The surface this nanobody covers is a mostly helical patch with two characters: a greasy spot around a phenylalanine and a valine, and a scatter of positively charged arginines, with a few serines at the edge. The target is a RpiR-family transcriptional regulator from the Rhizobium/Agrobacterium group, possibly just one domain of it. Everything here, structures and changes in binding alike, was predicted by computation and not measured.

Target sequence: MCRILVIEEPTTFDELVDIVCASDQKLSSDQALVAKTIISTPEIMAFGTARSVADRCGTSPSTVMRLATSLGFASFRELRKLFRQHVRMTSSRSSK

Starting nanobody: EVQLVESGGGLVQAGGSLRLSCVASGITISGELVAWYRQPPGNERDWVATILGDSLYYADSVKGRFTVSRDNAKNTLYLQMNSLEPEDTATYYCWDEEVDIWGQGTLVTVSS

Folding the sequences together gives this model.
């Protein structure tokens, strides 16, 4: 069961995952594929562009940008920033 | 004056190799997050490869063919490009998160 906190814009990766889980029936099938893909492979969102993410998922850059607003972010850039934070934190734990 | 200077580009036949270098002028490339991007003619800049701390990340289109590395003693970021394809034709840029500027880039042209 997905747990939703009342969050206007997620501030952590875990909060984002909760919102994606709770938003599953609200997202288009293309948006859901993008969300699943970027959660599974965060580096493509952290370092990529709307185009590169869309190409990976077989969809359009506009779908990727609309996903950001559907998840409560002001823009694609704000969504990407959260992914950069996440990758940085997990990279530090994995550093040798 | 702070600048990133990419070099090593040129014309190469498909299947060939090139090694790109990036040196900062006026500052040390020491950021935790450094990366290569490329801009094909008439297209948007696209991600190629990233070093974040000790971790390496690659775009799917270059995995297995490109290797990113850096030499902190020489203040240099490298991109080794093997098995080059015409689709790799682009201006290649390095980027450092702390510097947060782009250089002039180095043009790589891959002919068939």
């Amino acid at each position: 069961m997905c747990r939703i906190l009342v969050i206007e814009e997620p501030t952590t990766f875990d909060e984002l995952v909760d919102i994606v889980c709770a938003s599953d029936q609200k997202l288009s099938s293309d948006q859901a594929l993008v969300a699943k893909t970027i959660i599974s492979t965060p580096e493509i969102m952290a370092f990529g562009t709307a185009r590169s993410v869309a190409d990976r998922c077989g969809t359009s850059p506009s779908t990727v940008m609309r996903l950001a607003t559907s998840l409560g972010f002001a823009s694609f850039r704000e969504l990407r920033k959260l992914f950069r934070q996440h990758v940085r934190m997990t990279s530090s734990r994995s550093s040798k | 004056e702070v600048q990133l200077v990419e070099s090593g580009g040129g014309l190469v036949q498909a299947g060939g190799s090139l090694r790109l270098s990036c040196v900062a002028s006026g500052i040390t490339i020491s950021g935790e997050l450094v990366a290569w991007y490329r801009q094909p003619p008439g297209n948007e800049r696209d991600w190629v490869a990233t070093i974040l701390g000790d971790s390496l990340y690659y775009a799917d289109s270059v995995k297995g063919r490109f290797t990113v590395s850096r030499d902190n003693a020489k203040n240099t970021l490298y991109l080794q490009m093997n098995s080059l394809e015409p689709e790799d034709t682009a201006t290649y840029y390095c980027w450092d998160e702390e510097v947060d500027i782009w250089g002039q880039g180095t043009l790589v042209t891959v002919s068939s």

Numbering simply runs along each chain, so it won't match the usual antibody schemes.

In the starting model, the binder's L33 (CDR1), W47 (framework) and T50 (CDR2) all packed on the target's F47, and Y37 hydrogen-bonded to that residue's backbone. L52 in CDR2 sat against V87 and S91, with its own backbone bonding to S91, while S55 also bonded to S91. Y57 spread over E43, F47 and V87. Three binder acids paired with target arginines: E44 with R51, D60 with R56, and E97 (CDR3) with R88. Each round below tried replacements on the current lead, meaning the best design so far.

Round 1 was L33I/L52Y, one replacement in CDR1 and one in CDR2. The variant was annotated as strongly affinity-lowering in the predictions, so the start remained the current lead. L33 had packed on F47 and L52 on V87 and S91; the model gave no trustworthy placement for either new side chain. I33 is still greasy and of similar size, so my guess is that the bulkier, more polar Y52 was the harder one to fit.

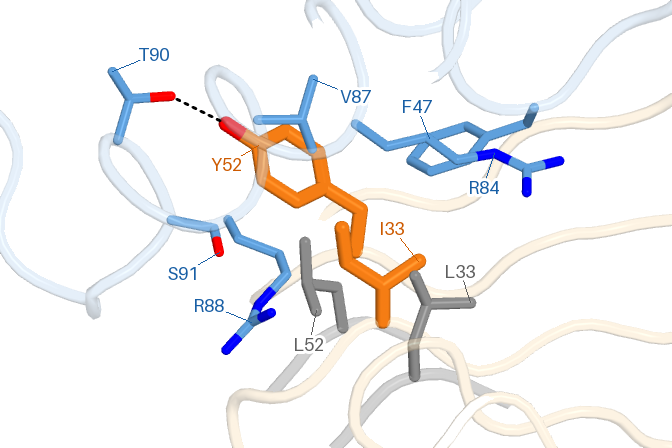
Close-up of L33I/L52Y, with the old side chains in gray, the new ones in orange, and the target's F47, V87, R88 and S91 among the residues in blue. The close-ups each come from a single predicted structure, whose polar contacts are dashed; the text counts only contacts that most of the models share.

Now, when it came to L33F/L52F, the same two positions in round 2, predicted binding to the target got worse, and the lead didn't change. The leucine contacts with F47, V87 and S91 could no longer be read with confidence. Both replacements kept the greasy character, so added bulk is the likelier problem, though the pair can't tell us at which position.

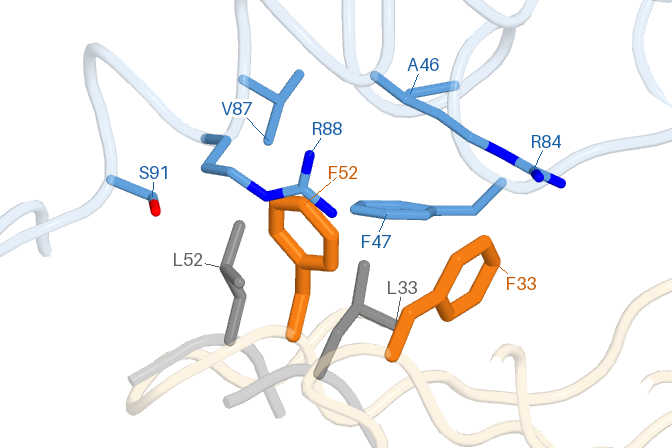
Close-up of L33F/L52F, with the target's F47, V87, R88 and S91 among the residues drawn.

Round 3 was D54E/E97D, which swapped acid for acid in CDR2 and CDR3. What happened to predicted binding was that it went down, and the lead stayed put. D54 had only grazed the target's S95 and K96, whereas E97 had held a salt bridge to R88. Neither new side chain was placed reliably. Charge was conserved at both sites, so charge alone doesn't explain the drop; side-chain length may matter.

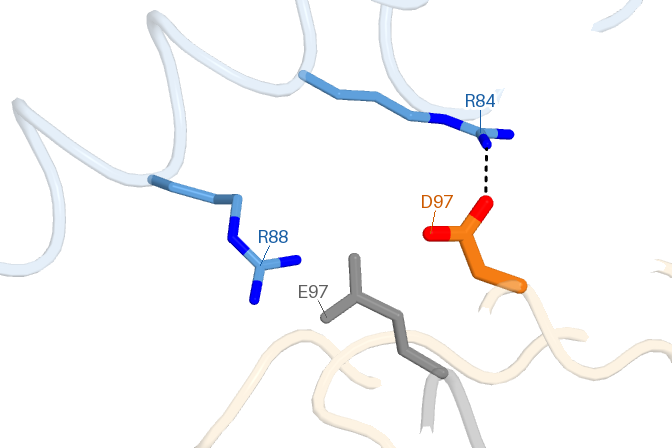
Close-up of E97D, with the target's R84 and R88 drawn.

Round 4 was G53N/E98K/V99P, one replacement in CDR2 and two in CDR3. Per the model, binding relative to the current lead moved upward, so all three were carried forward. None of the three positions had a steady contact with the target before or after. The one visible gain was next door, where S55 now also packed on S91. The contacts don't really explain the improvement, and nothing here separates the three.

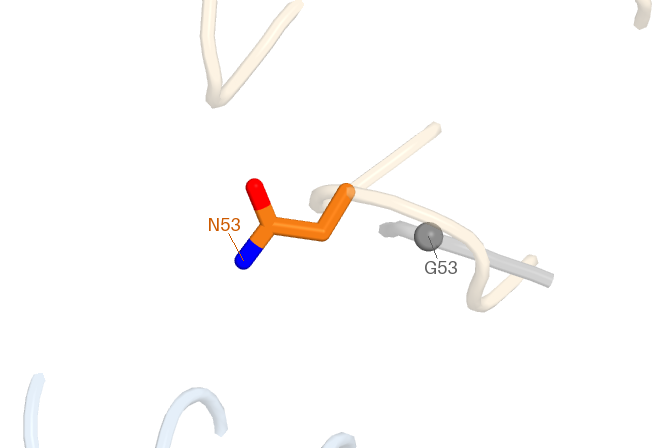
Close-up of G53N, with no target residue close enough to be drawn.

Round 5, E32L/S55T in the binder: predicted to be on par with the current lead, which was kept. In that lead, E32 (CDR1) packed on R88 and formed a salt bridge with it, while S55 bonded to the backbone of S91. L32 made no steady contact and T55 only brushed S91. Losing a charge pair on paper without a predicted penalty suggests that E32 wasn't contributing much on balance.

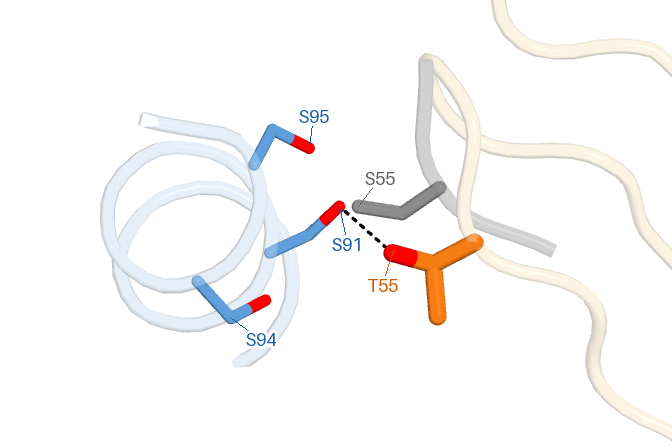
Close-up of S55T, with the target's S91, S94 and S95 drawn.

Round 6 was E32L/L33Y/S55E. This variant was annotated as strongly affinity-lowering by the model and was not kept. The contacts of E32 with R88, L33 with F47 and S55 with S91 all lost a dependable placement. Since E32L had just come out level alongside S55T, suspicion falls on L33Y, S55E or the combination. Tyrosine is larger and more polar than the leucine that had sat against F47, which may have hurt.

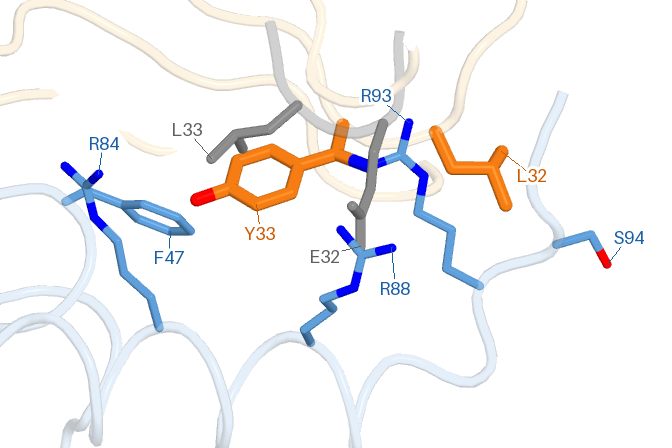
Close-up of E32L/L33Y, with the target's F47, R84, R88, R93 and S94 drawn.

Now, when it came to L52P/W95Y in round 7, predicted binding got much worse, and the lead held. L52 had been packing on V87 and R88, and W95 in CDR3 was just touching R84. The model wasn't sure where either replacement went. Proline is smaller than leucine and restricts the backbone, so it plausibly disturbed the loop, but W95Y could share the blame.

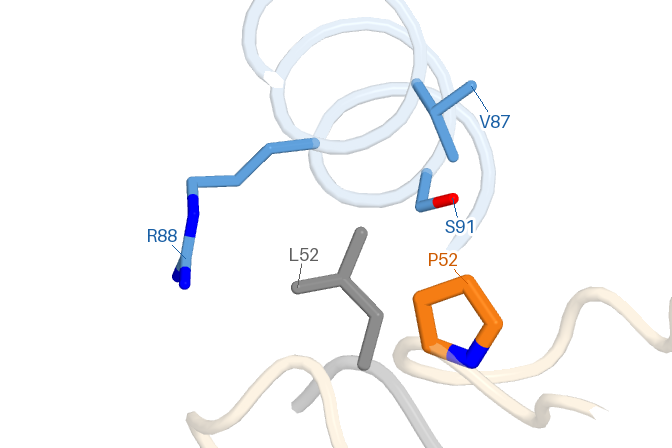
Close-up of L52P, with the target's V87, R88 and S91 drawn.

Round 8 was L52E/Y57L, both in CDR2. What happened to predicted binding was that it went down sharply, leaving the lead in place. L52 had covered V87 and R88, and Y57 had covered E43, F47 and V87; neither replacement had a pose worth trusting. An acid might have been expected to like R88, but it is a poor match for greasy V87, which is my best inference for its part in the loss.

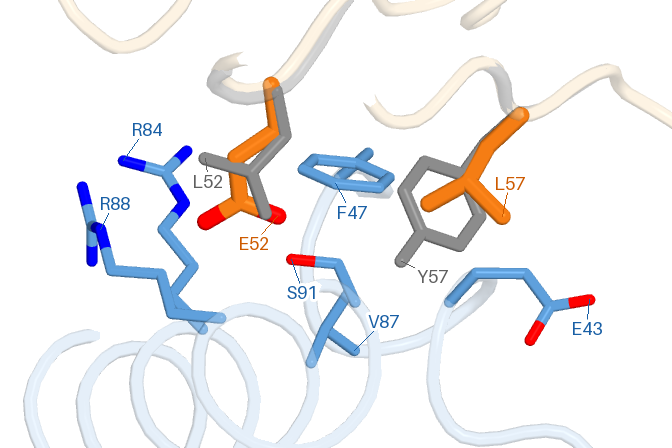
Close-up of L52E/Y57L laid onto the earlier design's pose, with the target's E43, F47, V87, R88 and S91 among the residues drawn.

Round 9 was L33T/S55L. Per the model, binding relative to the current lead moved downward, so it was dropped. T33 only skimmed F47 and R88 where L33 had packed on F47, and W47 lost its packing on E43. L55 still packed on S91, and N53 gained a hydrogen bond to S91. Those gains evidently didn't compensate, perhaps because threonine offers F47 less greasy surface.

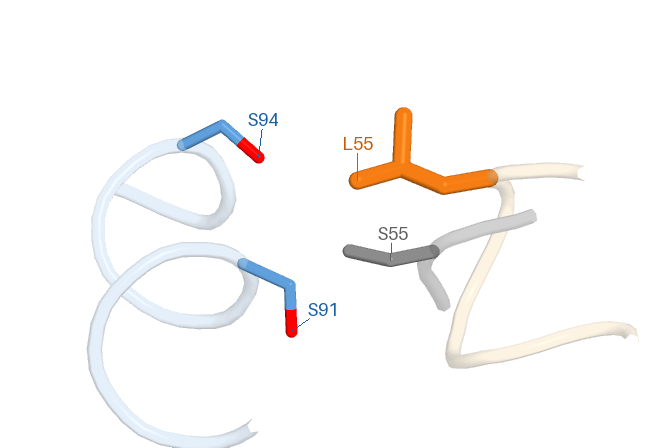
Close-up of S55L, with the target's S91 and S94 drawn.

Round 10, E32N/L33T/Y57I in the binder: likely a much poorer binder than the current lead, which stayed. N32 lost the contacts with R88, T33 again only grazed F47 and R88, and I57 kept just a light touch on E43 where Y57 had covered E43, F47 and V87. The likely common thread is lost greasy and aromatic cover, though the three replacements can't be untangled.

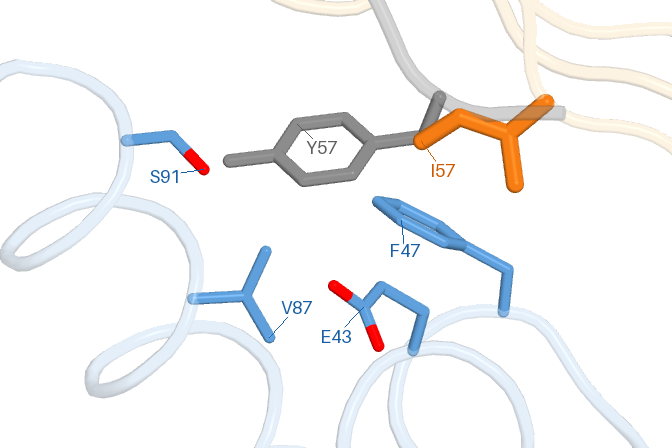
Close-up of Y57I, with the target's E43, F47, V87 and S91 drawn.

Round 11 was Y57N/E97Y. The variant was annotated as strongly affinity-lowering, again as a prediction, and the lead was retained. Y57 had its broad contact with E43, F47 and V87, and E97 was salt-bridged to both R84 and R88. Neither replacement could be placed with confidence. Asparagine can't supply an aromatic face, and tyrosine can't supply a negative charge, so both swaps look unfavorable on chemistry.

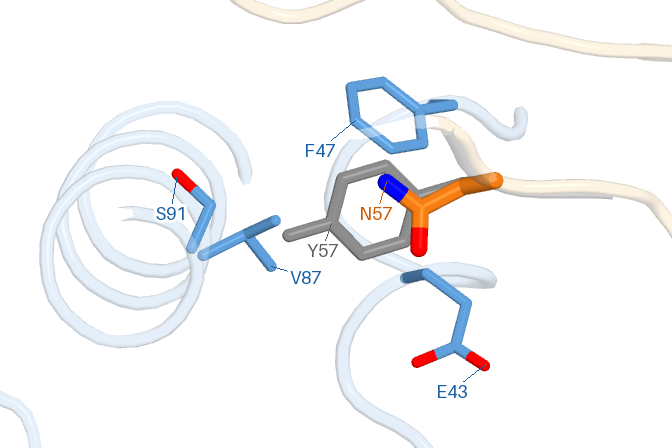
Close-up of Y57N laid onto the earlier design's pose, with the target's E43, F47, V87 and S91 drawn.

Now, when it came to E32K/W95D in round 12, predicted binding got much worse, and nothing was carried forward. E32 had been paired with R88, and W95 had lightly touched R84. The model offered no reliable position for K32 or D95. A lysine in place of an acid beside an arginine invites repulsion, which is a reasonable suspect, but W95D changed at the same time.

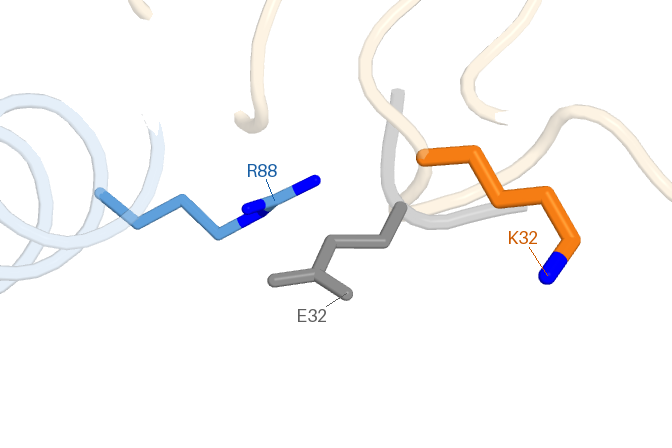
Close-up of E32K, with the target's R88 drawn.

Round 13 was E32R/W95Q. What happened to predicted binding was that it went down, so the lead stood. Neither R32 nor Q95 kept a steady contact, although L33 now packed on R88 and E97 on R84. As with lysine, a positive charge near R88 is the simplest explanation, with the loss of the tryptophan as a possible second factor.

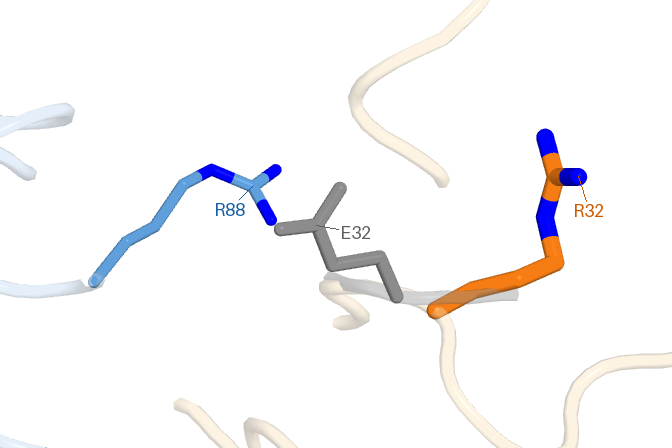
Close-up of E32R, with the target's R88 drawn.

Round 14 was T50F/S55Y, both in CDR2. Per the model, binding relative to the current lead moved a long way downward, and the lead survived. T50 had packed on F47, and S55 had packed on S91 and bonded to its backbone. Neither aromatic replacement had a confident pose. Two small side chains became large ones at once, so crowding is the natural inference.

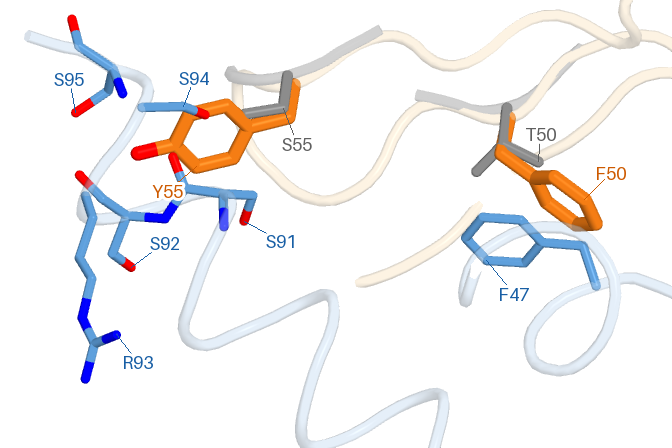
Close-up of T50F/S55Y laid onto the earlier design's pose, with the target's F47, S91, S92 and S94 among the residues drawn.

Round 15, L52V/S55G in the binder: likely a better binder than the current lead, so both replacements were carried forward. V52 kept its packing on R88 but not on V87, and G55 barely met S91. Meanwhile N53 packed on S91 and bonded to the backbone of R88, and Y57 gained a hydrogen bond to S91. Trimming two side chains may have let their neighbors settle closer.

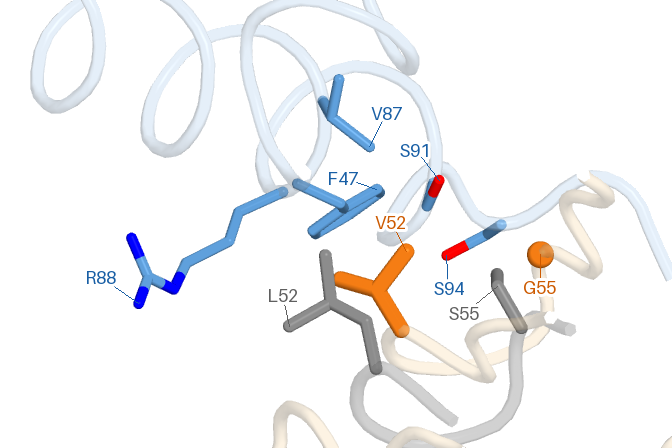
Close-up of L52V/S55G, with the target's F47, V87, R88, S91 and S94 drawn.

Round 16 was S30E/E97D, in CDR1 and CDR3. The variant was annotated as affinity-enhancing by the model and became the new lead. E30 made no steady contact. D97 bridged both R84 and R88, where E97 had reached only R88; L33 added R88, and D54 packed on S94. On the other side, E32 lost its salt bridge, N53 its bond to R88 and Y57 its packing on F47. The double charge pairing is a plausible reason. E97D had been in a losing pair in round 3, so background or partner matters.

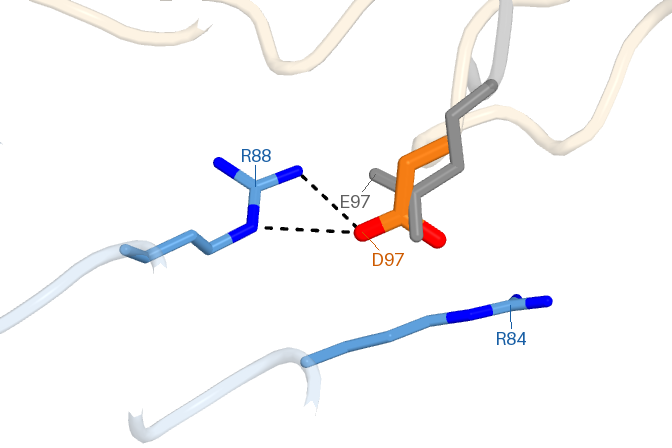
Close-up of E97D, with the target's R84 and R88 drawn.

Now, when it came to D54E/G55Q in round 17, predicted binding stayed about where it was, and the lead was kept. E54 lost the contact with S94, while Q55 packed on S91. V52 shifted from R88 to S91, and N53 let go of S92. Gains and losses seem to have roughly cancelled.

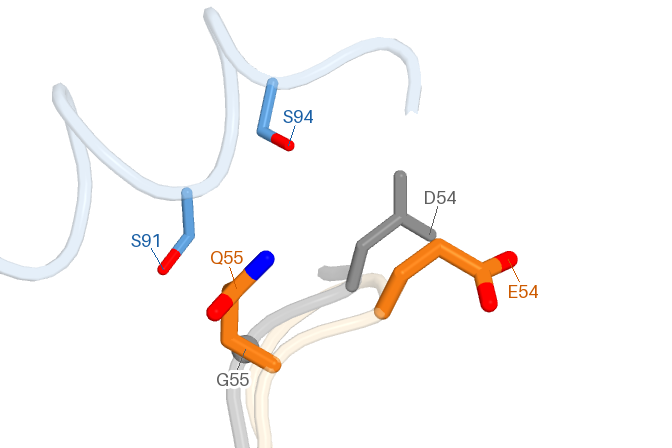
Close-up of D54E/G55Q, with the target's S91 and S94 drawn.

Round 18 was V34M/G55Q/Y57I. What happened to predicted binding was that it stayed put, and the lead did too. M34 touched nothing steadily, as V34 had before it. Q55 packed on S91, but I57 held only E43, losing V87 and the bond to S91. Y37 and W95 picked up packing on F47, while N53 and D54 lost their serine contacts. The new greasy contacts may have offset what Y57 gave up.

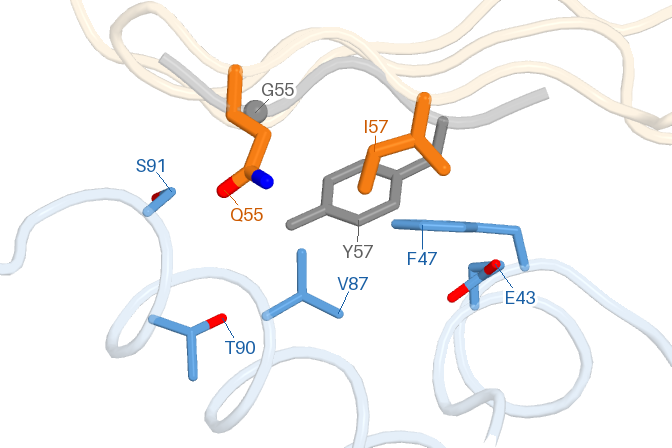
Close-up of G55Q/Y57I, with the target's E43, F47, V87, T90 and S91 drawn.

Round 19 was T50F/Y57F/K98Y. Per the model, binding relative to the current lead moved far downward, and it was rejected. T50 had packed on F47, Y57 had packed on E43 and V87 and bonded to S91, and K98 had sat near R88 with a like charge. None of the replacements was placed confidently. Removing that like charge should not hurt by itself, so the bulk of F50 or the hydroxyl missing from F57 is the likelier cause.

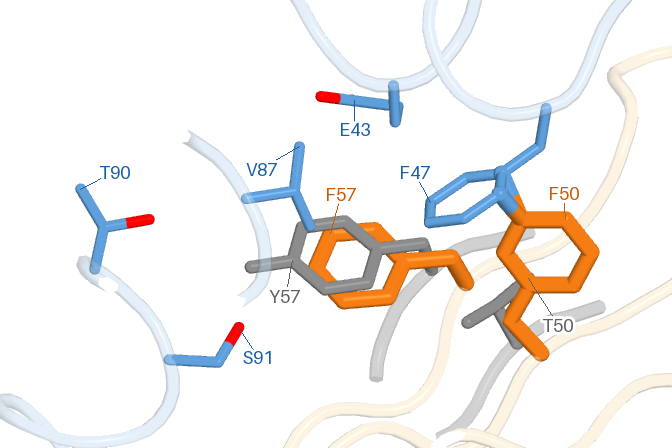
Close-up of T50F/Y57F, with the target's E43, F47, V87, T90 and S91 drawn.

That left the round 16 design as the overall best, predicted to bind far better than the start. It carries S30E, L52V, G53N, S55G, E97D, E98K and V99P.

Final nanobody: EVQLVESGGGLVQAGGSLRLSCVASGITIEGELVAWYRQPPGNERDWVATIVNDGLYYADSVKGRFTVSRDNAKNTLYLQMNSLEPEDTATYYCWDDKPDIWGQGTLVTVSS

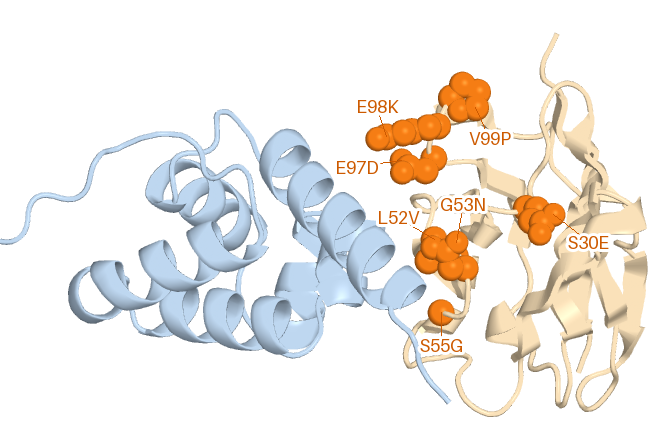
The whole final complex, target in pale blue and binder in pale orange, with the side chains that differ from the start as orange spheres.

So what does this target seem to want? Around F47, the predictions favor leucine at 33 and a small threonine at 50. Isoleucine, phenylalanine, tyrosine and threonine at 33 all sat in losing combinations, as did phenylalanine at 50 both times. At 52, a modest greasy side chain such as valine looks best; avoid aromatics, proline or an acid there. Tyrosine is the safest choice at 57, since it covers E43 and V87 and can bond to S91, although isoleucine came out level in one combination.

Against R84 and R88, keep an acid at 97, with aspartate favored in the final background. Position 32 tolerated losing its acid in one pairing, but lysine and arginine there appeared only in losing ones. Keep tryptophan at 95, with the caution that its replacements were never tested alone. Near S91, position 55 accepted glycine, threonine or glutamine, while leucine, tyrosine and glutamate came with losses.

The framework contacts, Y37 and W47 at F47, E44 and D46 at R51, and D60 at R56, were never varied, so keeping them is sensible but untested. The benefits that came with E30, N53, K98 and P99 arrived in groups, and the contacts only partly account for them; K98 even sits near R88 with the same charge. I'd treat those four as worth testing one at a time.